Mutating a minibinder against a polymer-forming cytoskeletal protein

The target was a polymer-forming cytoskeletal protein: MRRILLALALLLPLAAMASDNDTDKVNGDVHVTAGQHVGKASSVNGDVDVADHAVVEKASTVNGEVKLGQQAQAGEVDTVNGDIEMAAGARVQGKVEAVNGAIHLARGAEVDGHLSNVNGTITLEDAHAAAGIETVAGDITIGANSRVEGGILVDKPNNGWFHSGSTRKPVIVIGPHAVVQGTLEFRREVVLKVSDSAQIGPVKGTTVEKFSGATP

The starting minibinder was: MEFPIEQVEPGVFVVLVFLSPNEVNISVTANYDVDEGITEEEAKELAIEKAKEFLEENGLGVKTFTLESEKEKKPPYSNSFTFIFKVILEQ

Predicted structure:
């Protein structure tokens, strides 16, 4: 009798909850199993790990990392204070957004929407960003063979940083054979290094420092 | 779940999330310049001040205020201190 009720309870959640695929936590990590299809996967104080080939509508946290496994897919990805890692061939159909966190796209990864943060690096390794890249205070590396459409924006902070007179400049690197379509606009002082073999759109707000070889 | 972020000072960001009707997490991130020499203690004092100001400005009375965690991110990735406070609200 108790074993029948437990088996029915396990089956009922799967069958009855086909329309509600969300996994939400306040404290603790969320893990989406490889190849699984879910709606939202979210946490507040914890990491969200979307395993290989899994599909989510949204992966989100506040104080934690979001990791997409190989060939994983998401509709949107965001965090506030934490990194976003997209493994090889991972794809986000919408935006990828952090505030204080690095964003890393491994080989073959793709973001169809806007890719942005405020403070943290953005790194593409032979990857594709289809709708522009934006930061305020982070370094950007468009690695070899990567593609960006929709340009690059480095915006200025609304009110500055601790009212500092700092001279530190974000470093923007466009690597060998990378292609950046659209305007590269720099609303604050940066260092822009562009490979001799890269192709870029119009540059506003800084001068280009060319380099040869694999790295500047 | 959507988490509105507010810049309360240049380079200082606050996120408030209700964990229950009486319990919130408030995260304060202070982005700093590597040349400033800001200490963890200076950042913490600022974060406490800004968290409490934000709670008061939003009409949230504080019963308890506890530092749960703190983290520093350094170059090359970012330059920030983040403090996460657990707050039990007054009724």
């Amino acid at each position: 009798m108790r074993r029948i009720l437990l088996a029915l309870a396990l089956l009922l959640p799967l069958a009855a909850m086909a329309s509600d695929n969300d996994t939400d936590k306040v404290n603790g990590d969320v893990h989406v199993t490889a190849g699984q299809h879910v709606g939202k996967a979210s946490s507040v104080n914890g990491d969200v790990d979307v395993a290989d080939h899994a599909v989510v509508e949204k992966a989100s946290t506040v104080n934690g990392e979001v990791k997409l496994g190989q060939q994983a897919q998401a509709g949107e990805v965001d965090t506030v204070n934490g990194d976003i890692e997209m493994a090889a061939g991972a794809r986000v159909q919408g935006k990828v957004e952090a505030v204080n966190g690095a964003i890393h796209l491994a080989r073959g990864a793709e973001v169809d929407g806007h890719l942005s943060n405020v403070n943290g690096t953005i790194t593409l390794e032979d990857a594709h960003a289809a709708a522009g890249i934006e930061t305020v205070a982070g370094d950007i590396t468009i690695g070899a063979n990567s593609r960006v459409e929709g340009g690059i924006l480095v915006d200025k902070p609304n009110n500055g940083w601790f009212h500092s007179g700092s001279t530190r400049k974000p470093v923007i690197v466009i690597g060998p054979h990378a292609v950046v379509q659209g305007t590269l606009e720099f609303r604050r002082e940066v260092v822009l290094k562009v490979s001799d073999s890269a192709q870029i759109g119009p540059v506003k707000g800084t001068t280009v420092e060319k380099f040869s070889g694999a790295t500047p | 779940m959507e988490f509105p972020i507010e810049q309360v000072e240049p380079g200082v960001f606050v996120v408030l999330v209700f964990l229950s009707p009486n319990e919130v997490n408030i995260s304060v991130t202070a982005n700093y310049d590597v040349d400033e020499g800001i200490t963890e203690e200076e950042a913490k004092e600022l974060a406490i001040e800004k968290a409490k100001e934000f709670l008061e400005e939003n009409g949230l009375g504080v019963k308890t205020f506890t530092l749960e965690s703190e983290k520093e991110k350094k170059p090359p990735y970012s330059n920030s201190f983040t403090f996460i406070f657990k707050v039990i609200l007054e009724q």

All structures and binding outcomes here are computational predictions, and none has been checked by experiment.

The first mutant, Ser78→Gln in the binder's fifth strand, underperformed in silico. The serine had rested against target Asn119. With glutamine the binder could not be placed reliably, so there were no new contacts to interpret, and the starting sequence remained the working design.

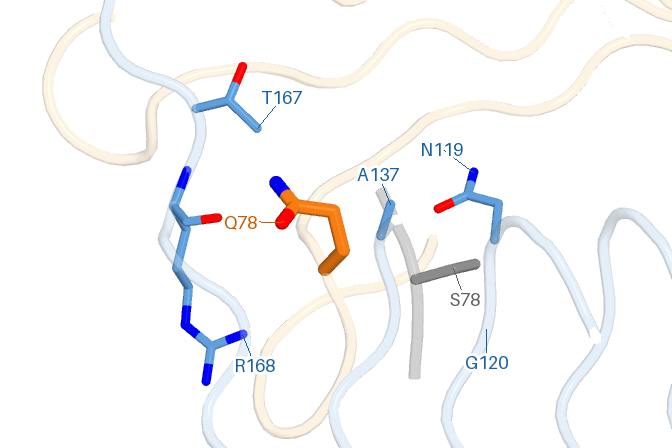
Ser78→Gln near target Asn119, Ala137 and Arg168, with the old side chain gray, the new one orange and target residues blue. Each close-up shows one of several predicted models, with close polar atoms joined by dashes; the text follows the consensus of the predictions, so the two can differ.

Asn25→Gln and Ser27→Thr in the third strand, together with Ser78→Met, made predicted binding stronger. Neither third-strand position had held a steady contact, but Gln25 now hydrogen-bonded to target Asn45, while Thr27 met target Val62 and hydrogen-bonded to Asn63. Met78 reached target Ala137 as well as Asn119. The binder also shifted, letting its Met1 engage target Asp24 and its Glu2 pair with target Lys40. The credit could not be divided, and all three mutations were carried forward.

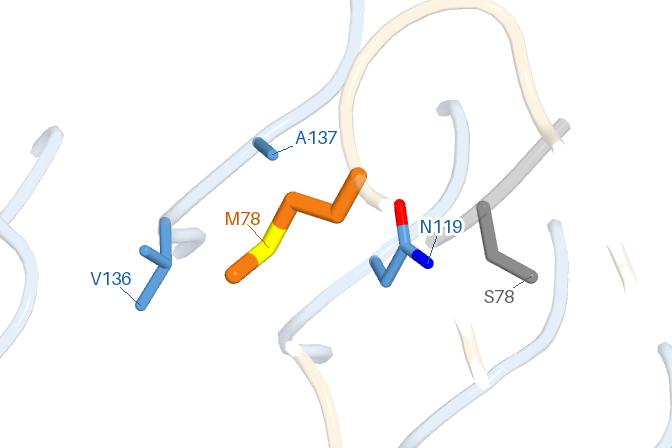
Ser78→Met beside target Asn119, Val136 and Ala137, with the old binder superposed on the new pose.

Combining Glu2→Tyr, Tyr77→Asp and Ser80→Tyr left predicted binding about the same. Position 2 lost its salt bridge, and Asp77 gave up the tyrosine's contacts, including hydrogen bonds to target Asp139 and Arg168. In the altered pose, Tyr80 lay against target Asn81 and Asn100, and Met78 found target Asn100 and Gly101, which may have compensated. The working design stayed as it was.

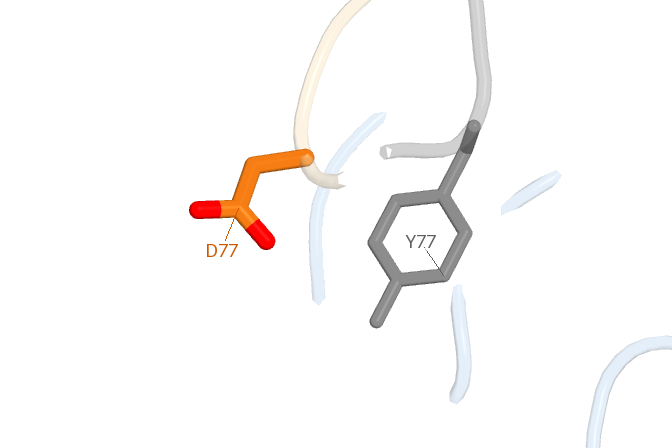
Tyr77→Asp, with the old binder superposed on the new pose.

The mutant carrying Val17→Trp, Asp33→Leu and Tyr77→Trp was less likely to bind, by the model. Each new side chain touched more of the target: Trp17 added Val26, Leu33 traded Phe162 for Pro157, His163 and Thr167, and Trp77 added Thr121 while still hydrogen-bonding to Asp139. However, the hydrogen bond to target Arg168 disappeared, and binder Met1 left target Asp24 and Val44. The added bulk may have forced a poorer fit.

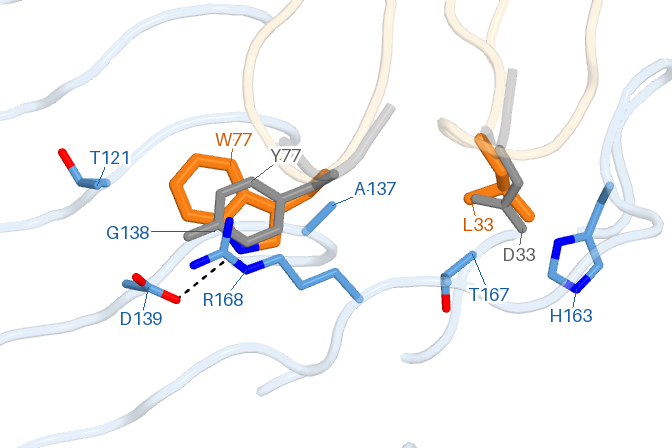
Tyr77→Trp and Asp33→Leu among target Thr121, Asp139, His163, Thr167 and Arg168.

Pro75→Phe, in a binder loop, had a positive predicted effect. Proline had touched only target Asn119, whereas the phenyl ring also covered Asn100, plausibly because flat amide groups make good surfaces for an aromatic ring. Binder Val34 also met target Arg168, and Tyr77 gained a hydrogen bond to the backbone of target Lys169. Phe75 was kept.

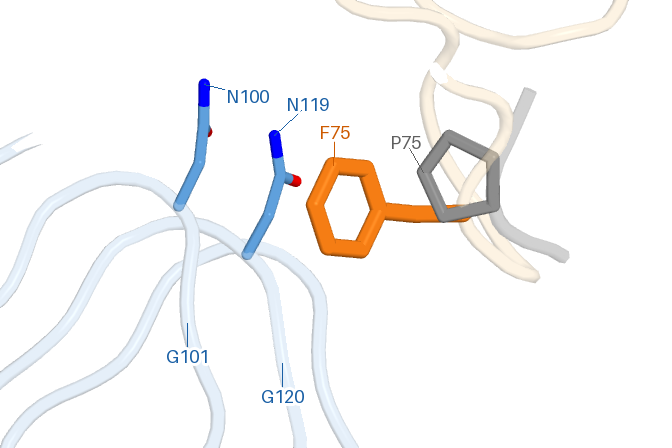
Pro75→Phe beside target Asn100, Gly101, Asn119 and Gly120.

Next door, Pro76→Lys outperformed the working design in silico and was adopted. A backbone hydrogen bond to target Arg168 gave way to a salt bridge with target Asp139, suggesting that this carboxylate suited a positively charged partner.

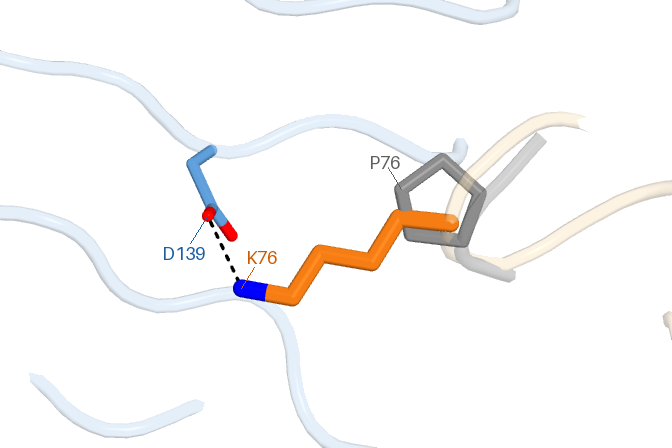
Pro76→Lys with target Asp139.

With Glu2→Arg, Met78→Ile and Ser80→Ala, predicted binding was far weaker. Glu2 had been pairing with target Lys40 and Lys58; arginine turned instead to target Asp78, Ser60, Thr61 and Val62, and binder Phe3 lost its hold on target Ser42 through Val44. Ala80 could not reproduce the serine's hydrogen bond to target Asn100. Ile78 kept the methionine's partners, so the other mutations looked more suspect, although neither was isolated.

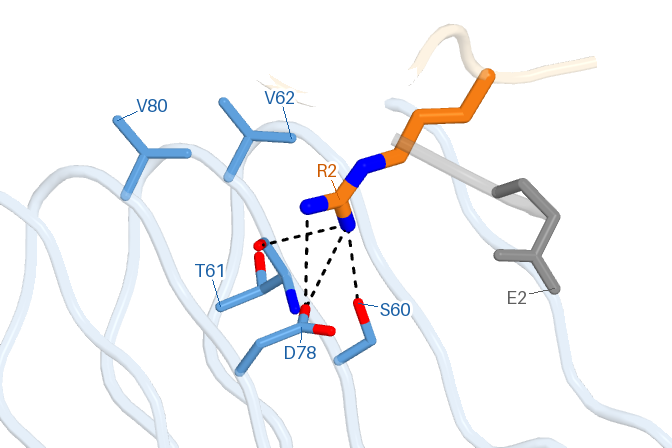
Glu2→Arg near target Ser60, Thr61, Val62 and Asp78, with the old binder superposed on the new pose.

Glu2→Asp had an essentially neutral predicted effect and was not retained. The shorter acid still bridged target Lys40 and Lys58, so charge seemed to matter more than reach here.

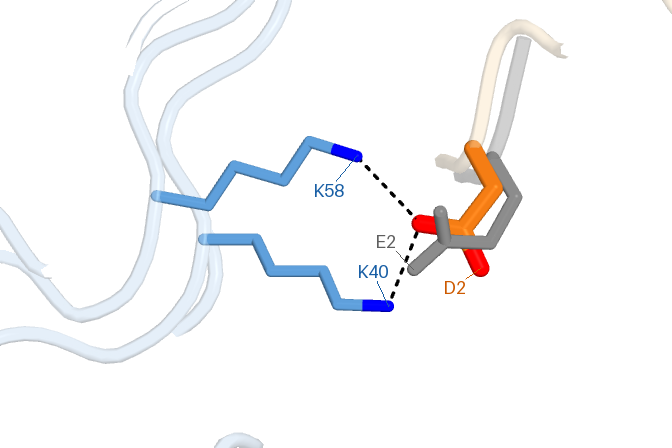
Glu2→Asp with target Lys40 and Lys58.

Gln7→Met, in the first strand, made the design much less likely to bind, by the model. Neither side chain touched the target consistently, so local contacts did not explain the result. The binder moved, separating its Glu2, Phe3 and Phe75 from target Lys40, Thr61 and Asn119, respectively.

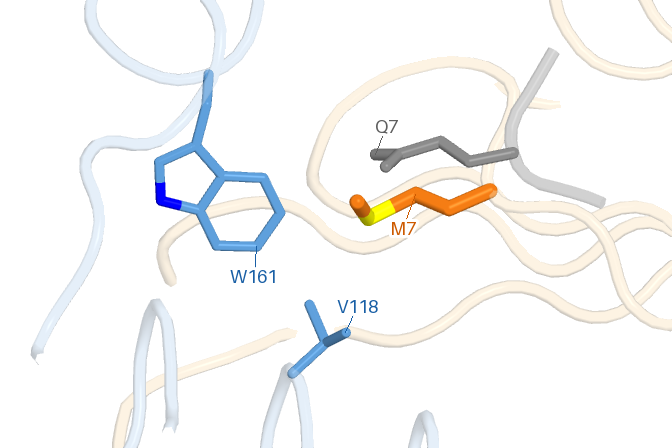
Gln7→Met with target Val118 and Trp161.

The predicted effect of Met78→Gly was negative. Methionine had nestled among target Asn119, Ala137 and Trp161, whereas glycine only grazed Asn119. New hydrogen bonds elsewhere, to target Arg168 and Asn81, apparently did not make up for the missing side chain.

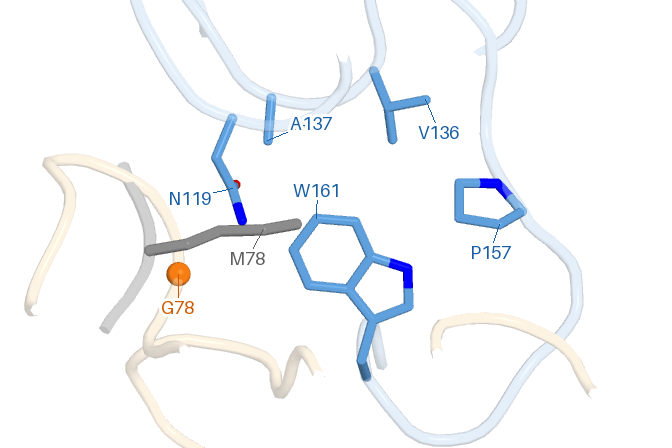
Met78→Gly among target Asn119, Ala137, Pro157 and Trp161.

Together, Pro10→Gln, Thr29→Trp and Val34→Trp underperformed by a wide margin in silico. Pro10 had touched target Asn158, Thr29 had hydrogen-bonded to target Asn81, and Val34 had leaned on target Arg168. The tryptophans may have been too large, but the mutant gave no dependable structure of the complex in which to check.

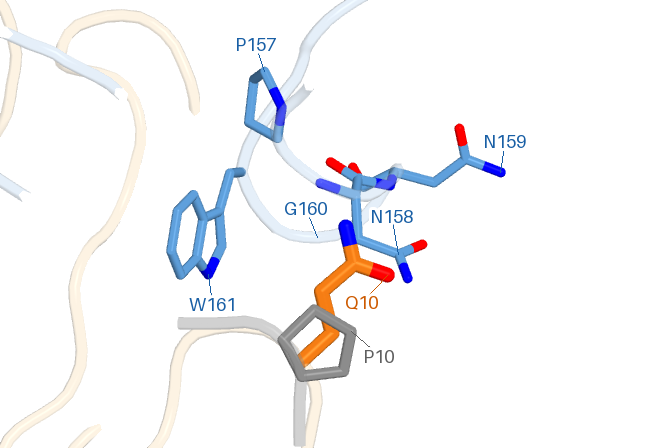
Pro10→Gln near target Pro157 through Trp161, with the mutant superposed on the earlier pose.

Met1→Lys made no appreciable difference to predicted binding and was set aside. Lysine lost the methionine's packing against target Asp24 and Val44, and binder Phe3 slipped off target Ser43, suggesting that these contacts were dispensable.

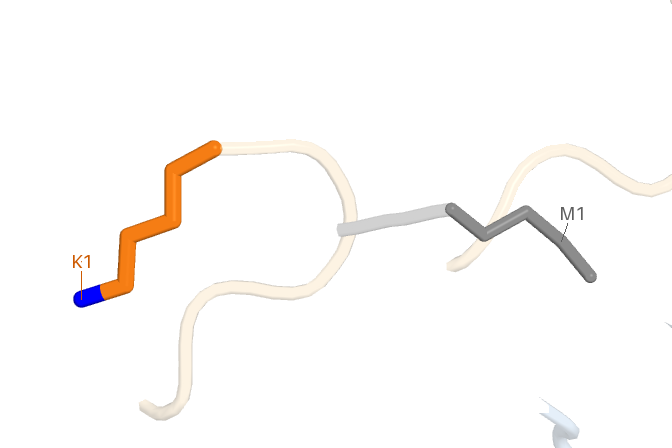
Met1→Lys, with the old binder superposed on the new pose.

Asp33→Asn, Tyr77→Met and Ser80→Thr jointly weakened predicted binding. Asn33 gained a hydrogen bond to target Ser166, and position 80 switched its hydrogen bond from target Asn100 to Asn119. Met77 preserved much of the tyrosine's packing but lost its hydrogen bonds to target Asp139 and Lys169, while binder Asp35 lost a salt bridge to target Arg168. These polar losses may have outweighed the gains.

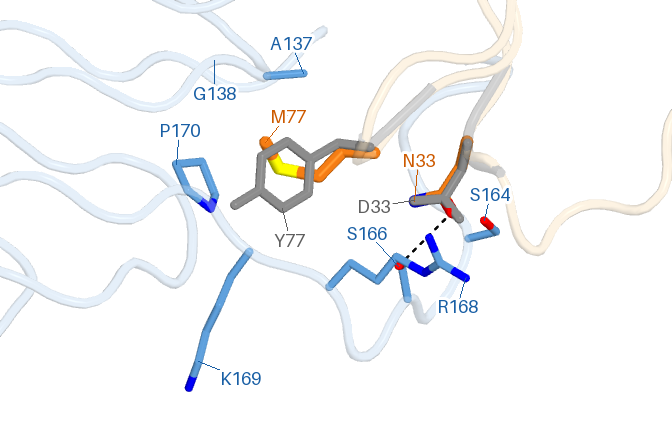
Tyr77→Met and Asp33→Asn near target Ala137, Ser166, Arg168 and Lys169.

Met78→His had a strongly negative predicted effect. Histidine kept contact with target Asn119 but lost Ala137 and Trp161, and new packing elsewhere against target Phe162 did not rescue it. A rigid, polar ring probably suited this largely nonpolar spot less than a flexible thioether did.

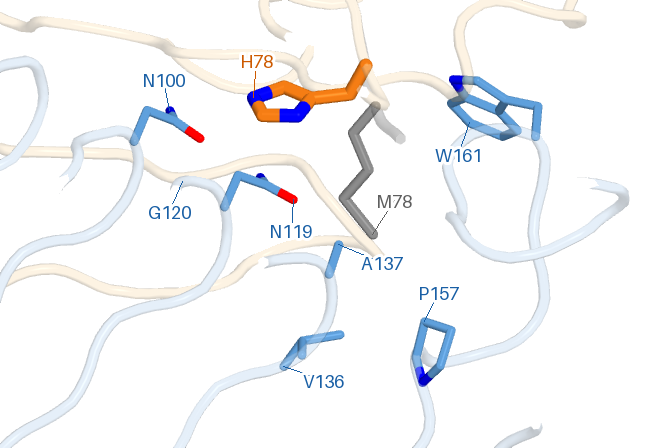
Met78→His among target Asn119, Ala137, Pro157 and Trp161.

After Tyr77→Phe, predicted binding was much weaker. The ring retained most of its packing, but the hydrogen bonds to target Asp139 and the Lys169 backbone vanished. The binder also shifted, drawing its Phe3 and Thr27 off target Val62. Since only a hydroxyl had been removed, that group appeared to anchor this pose. Asp77 had been tolerated earlier, but alongside other mutations and before the neighboring loop positions changed.

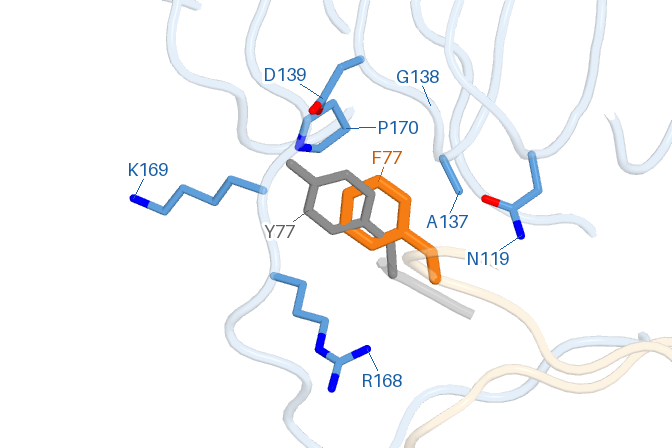
Tyr77→Phe beside target Ala137, Asp139, Arg168, Lys169 and Pro170.

The mutant with Ala30→Ser, Thr82→Ile and Ile84→Asn was more likely to bind, by the model, and became the working design. Positions 82 and 84 in the fifth strand had only brushed the target's asparagines. Ile82 now sat against target Asn81, and Asn84 hydrogen-bonded to target Asn63, a natural pairing of amides. Position 30 made no lasting contact either way, though an indirect contribution remained possible. Elsewhere, the binder gained packing against target Trp161 and Phe162.

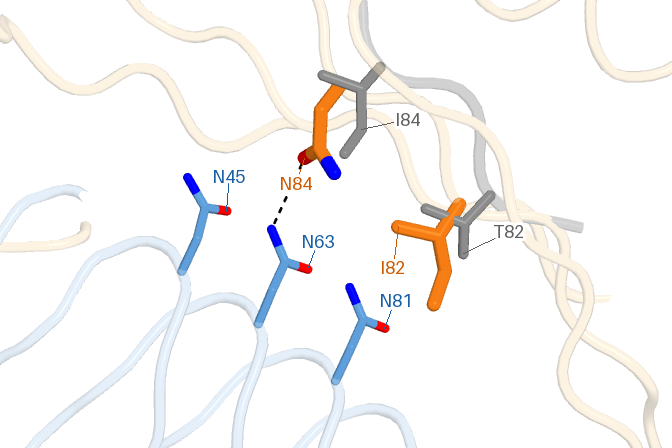
Thr82→Ile and Ile84→Asn with target Asn45, Asn63 and Asn81.

Val17→Met, Asn31→Ile and Asp35→Tyr in combination greatly underperformed in silico. Met17 made firmer contact with target Val44 and Val62. However, Ile31 exchanged a hydrogen bond to target Asn100 for contact with Val118, and Tyr35 exchanged a salt bridge to target Arg168 for contact with Ser166. The pose changed, and the added packing seemed a poor substitute for those polar pairs.

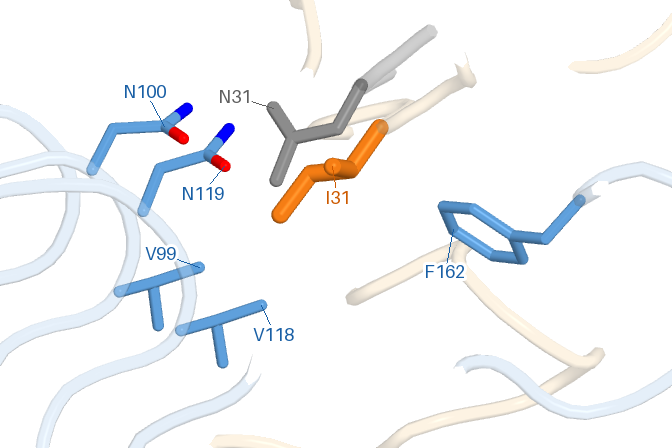
Asn31→Ile near target Val99, Asn100, Val118 and Asn119.

The best design overall carried Asn25→Gln, Ser27→Thr, Ala30→Ser, Pro75→Phe, Pro76→Lys, Ser78→Met, Thr82→Ile and Ile84→Asn. Its predicted binding was far stronger than that of the starting minibinder, and its interface was modelled with confidence.

Its sequence was: MEFPIEQVEPGVFVVLVFLSPNEVQITVTSNYDVDEGITEEEAKELAIEKAKEFLEENGLGVKTFTLESEKEKKFKYMNSFIFNFKVILEQ

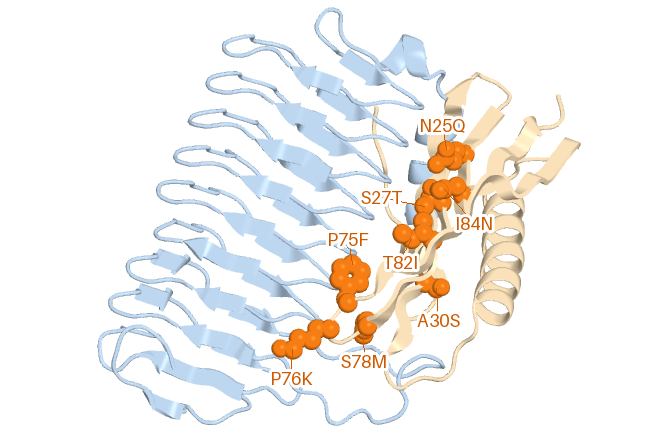
The whole final complex, with the target pale blue, the binder pale orange and side chains that differ from the start as orange spheres.

Overall, the predictions favored a binder that answered the target's repeating valine-asparagine loops with matching chemistry. Nonpolar Phe3, Ile5, Phe13, Val15 and Leu19 on the binder covered the valines. Its polar Gln25, Thr27, Thr29, Asn31, Ser80 and Asn84 hydrogen-bonded along target Asn45, Asn63, Asn81 and Asn100, while its Phe75 and Ile82 lay against asparagines.

Beyond that row, the model preferred tyrosine at binder position 77 and lysine at 76 to engage target Asp139, with a flexible, nonpolar methionine at 78 beside target Ala137. The favored design also kept acids at 2 and 35, facing the target's Lys40 and Lys58 pair and Arg168, respectively, and used Tyr32, Ile38 and Leu46 to cover target Trp161 and Phe162. The predictions argued most directly against removing the hydroxyl at 77, placing glutamine, glycine or histidine at 78, or putting methionine at 7. Less certainly, because the mutations came in groups, they disfavored reversing the charge at 2, adding tryptophans at the interface, and trading established polar pairs for hydrophobic bulk.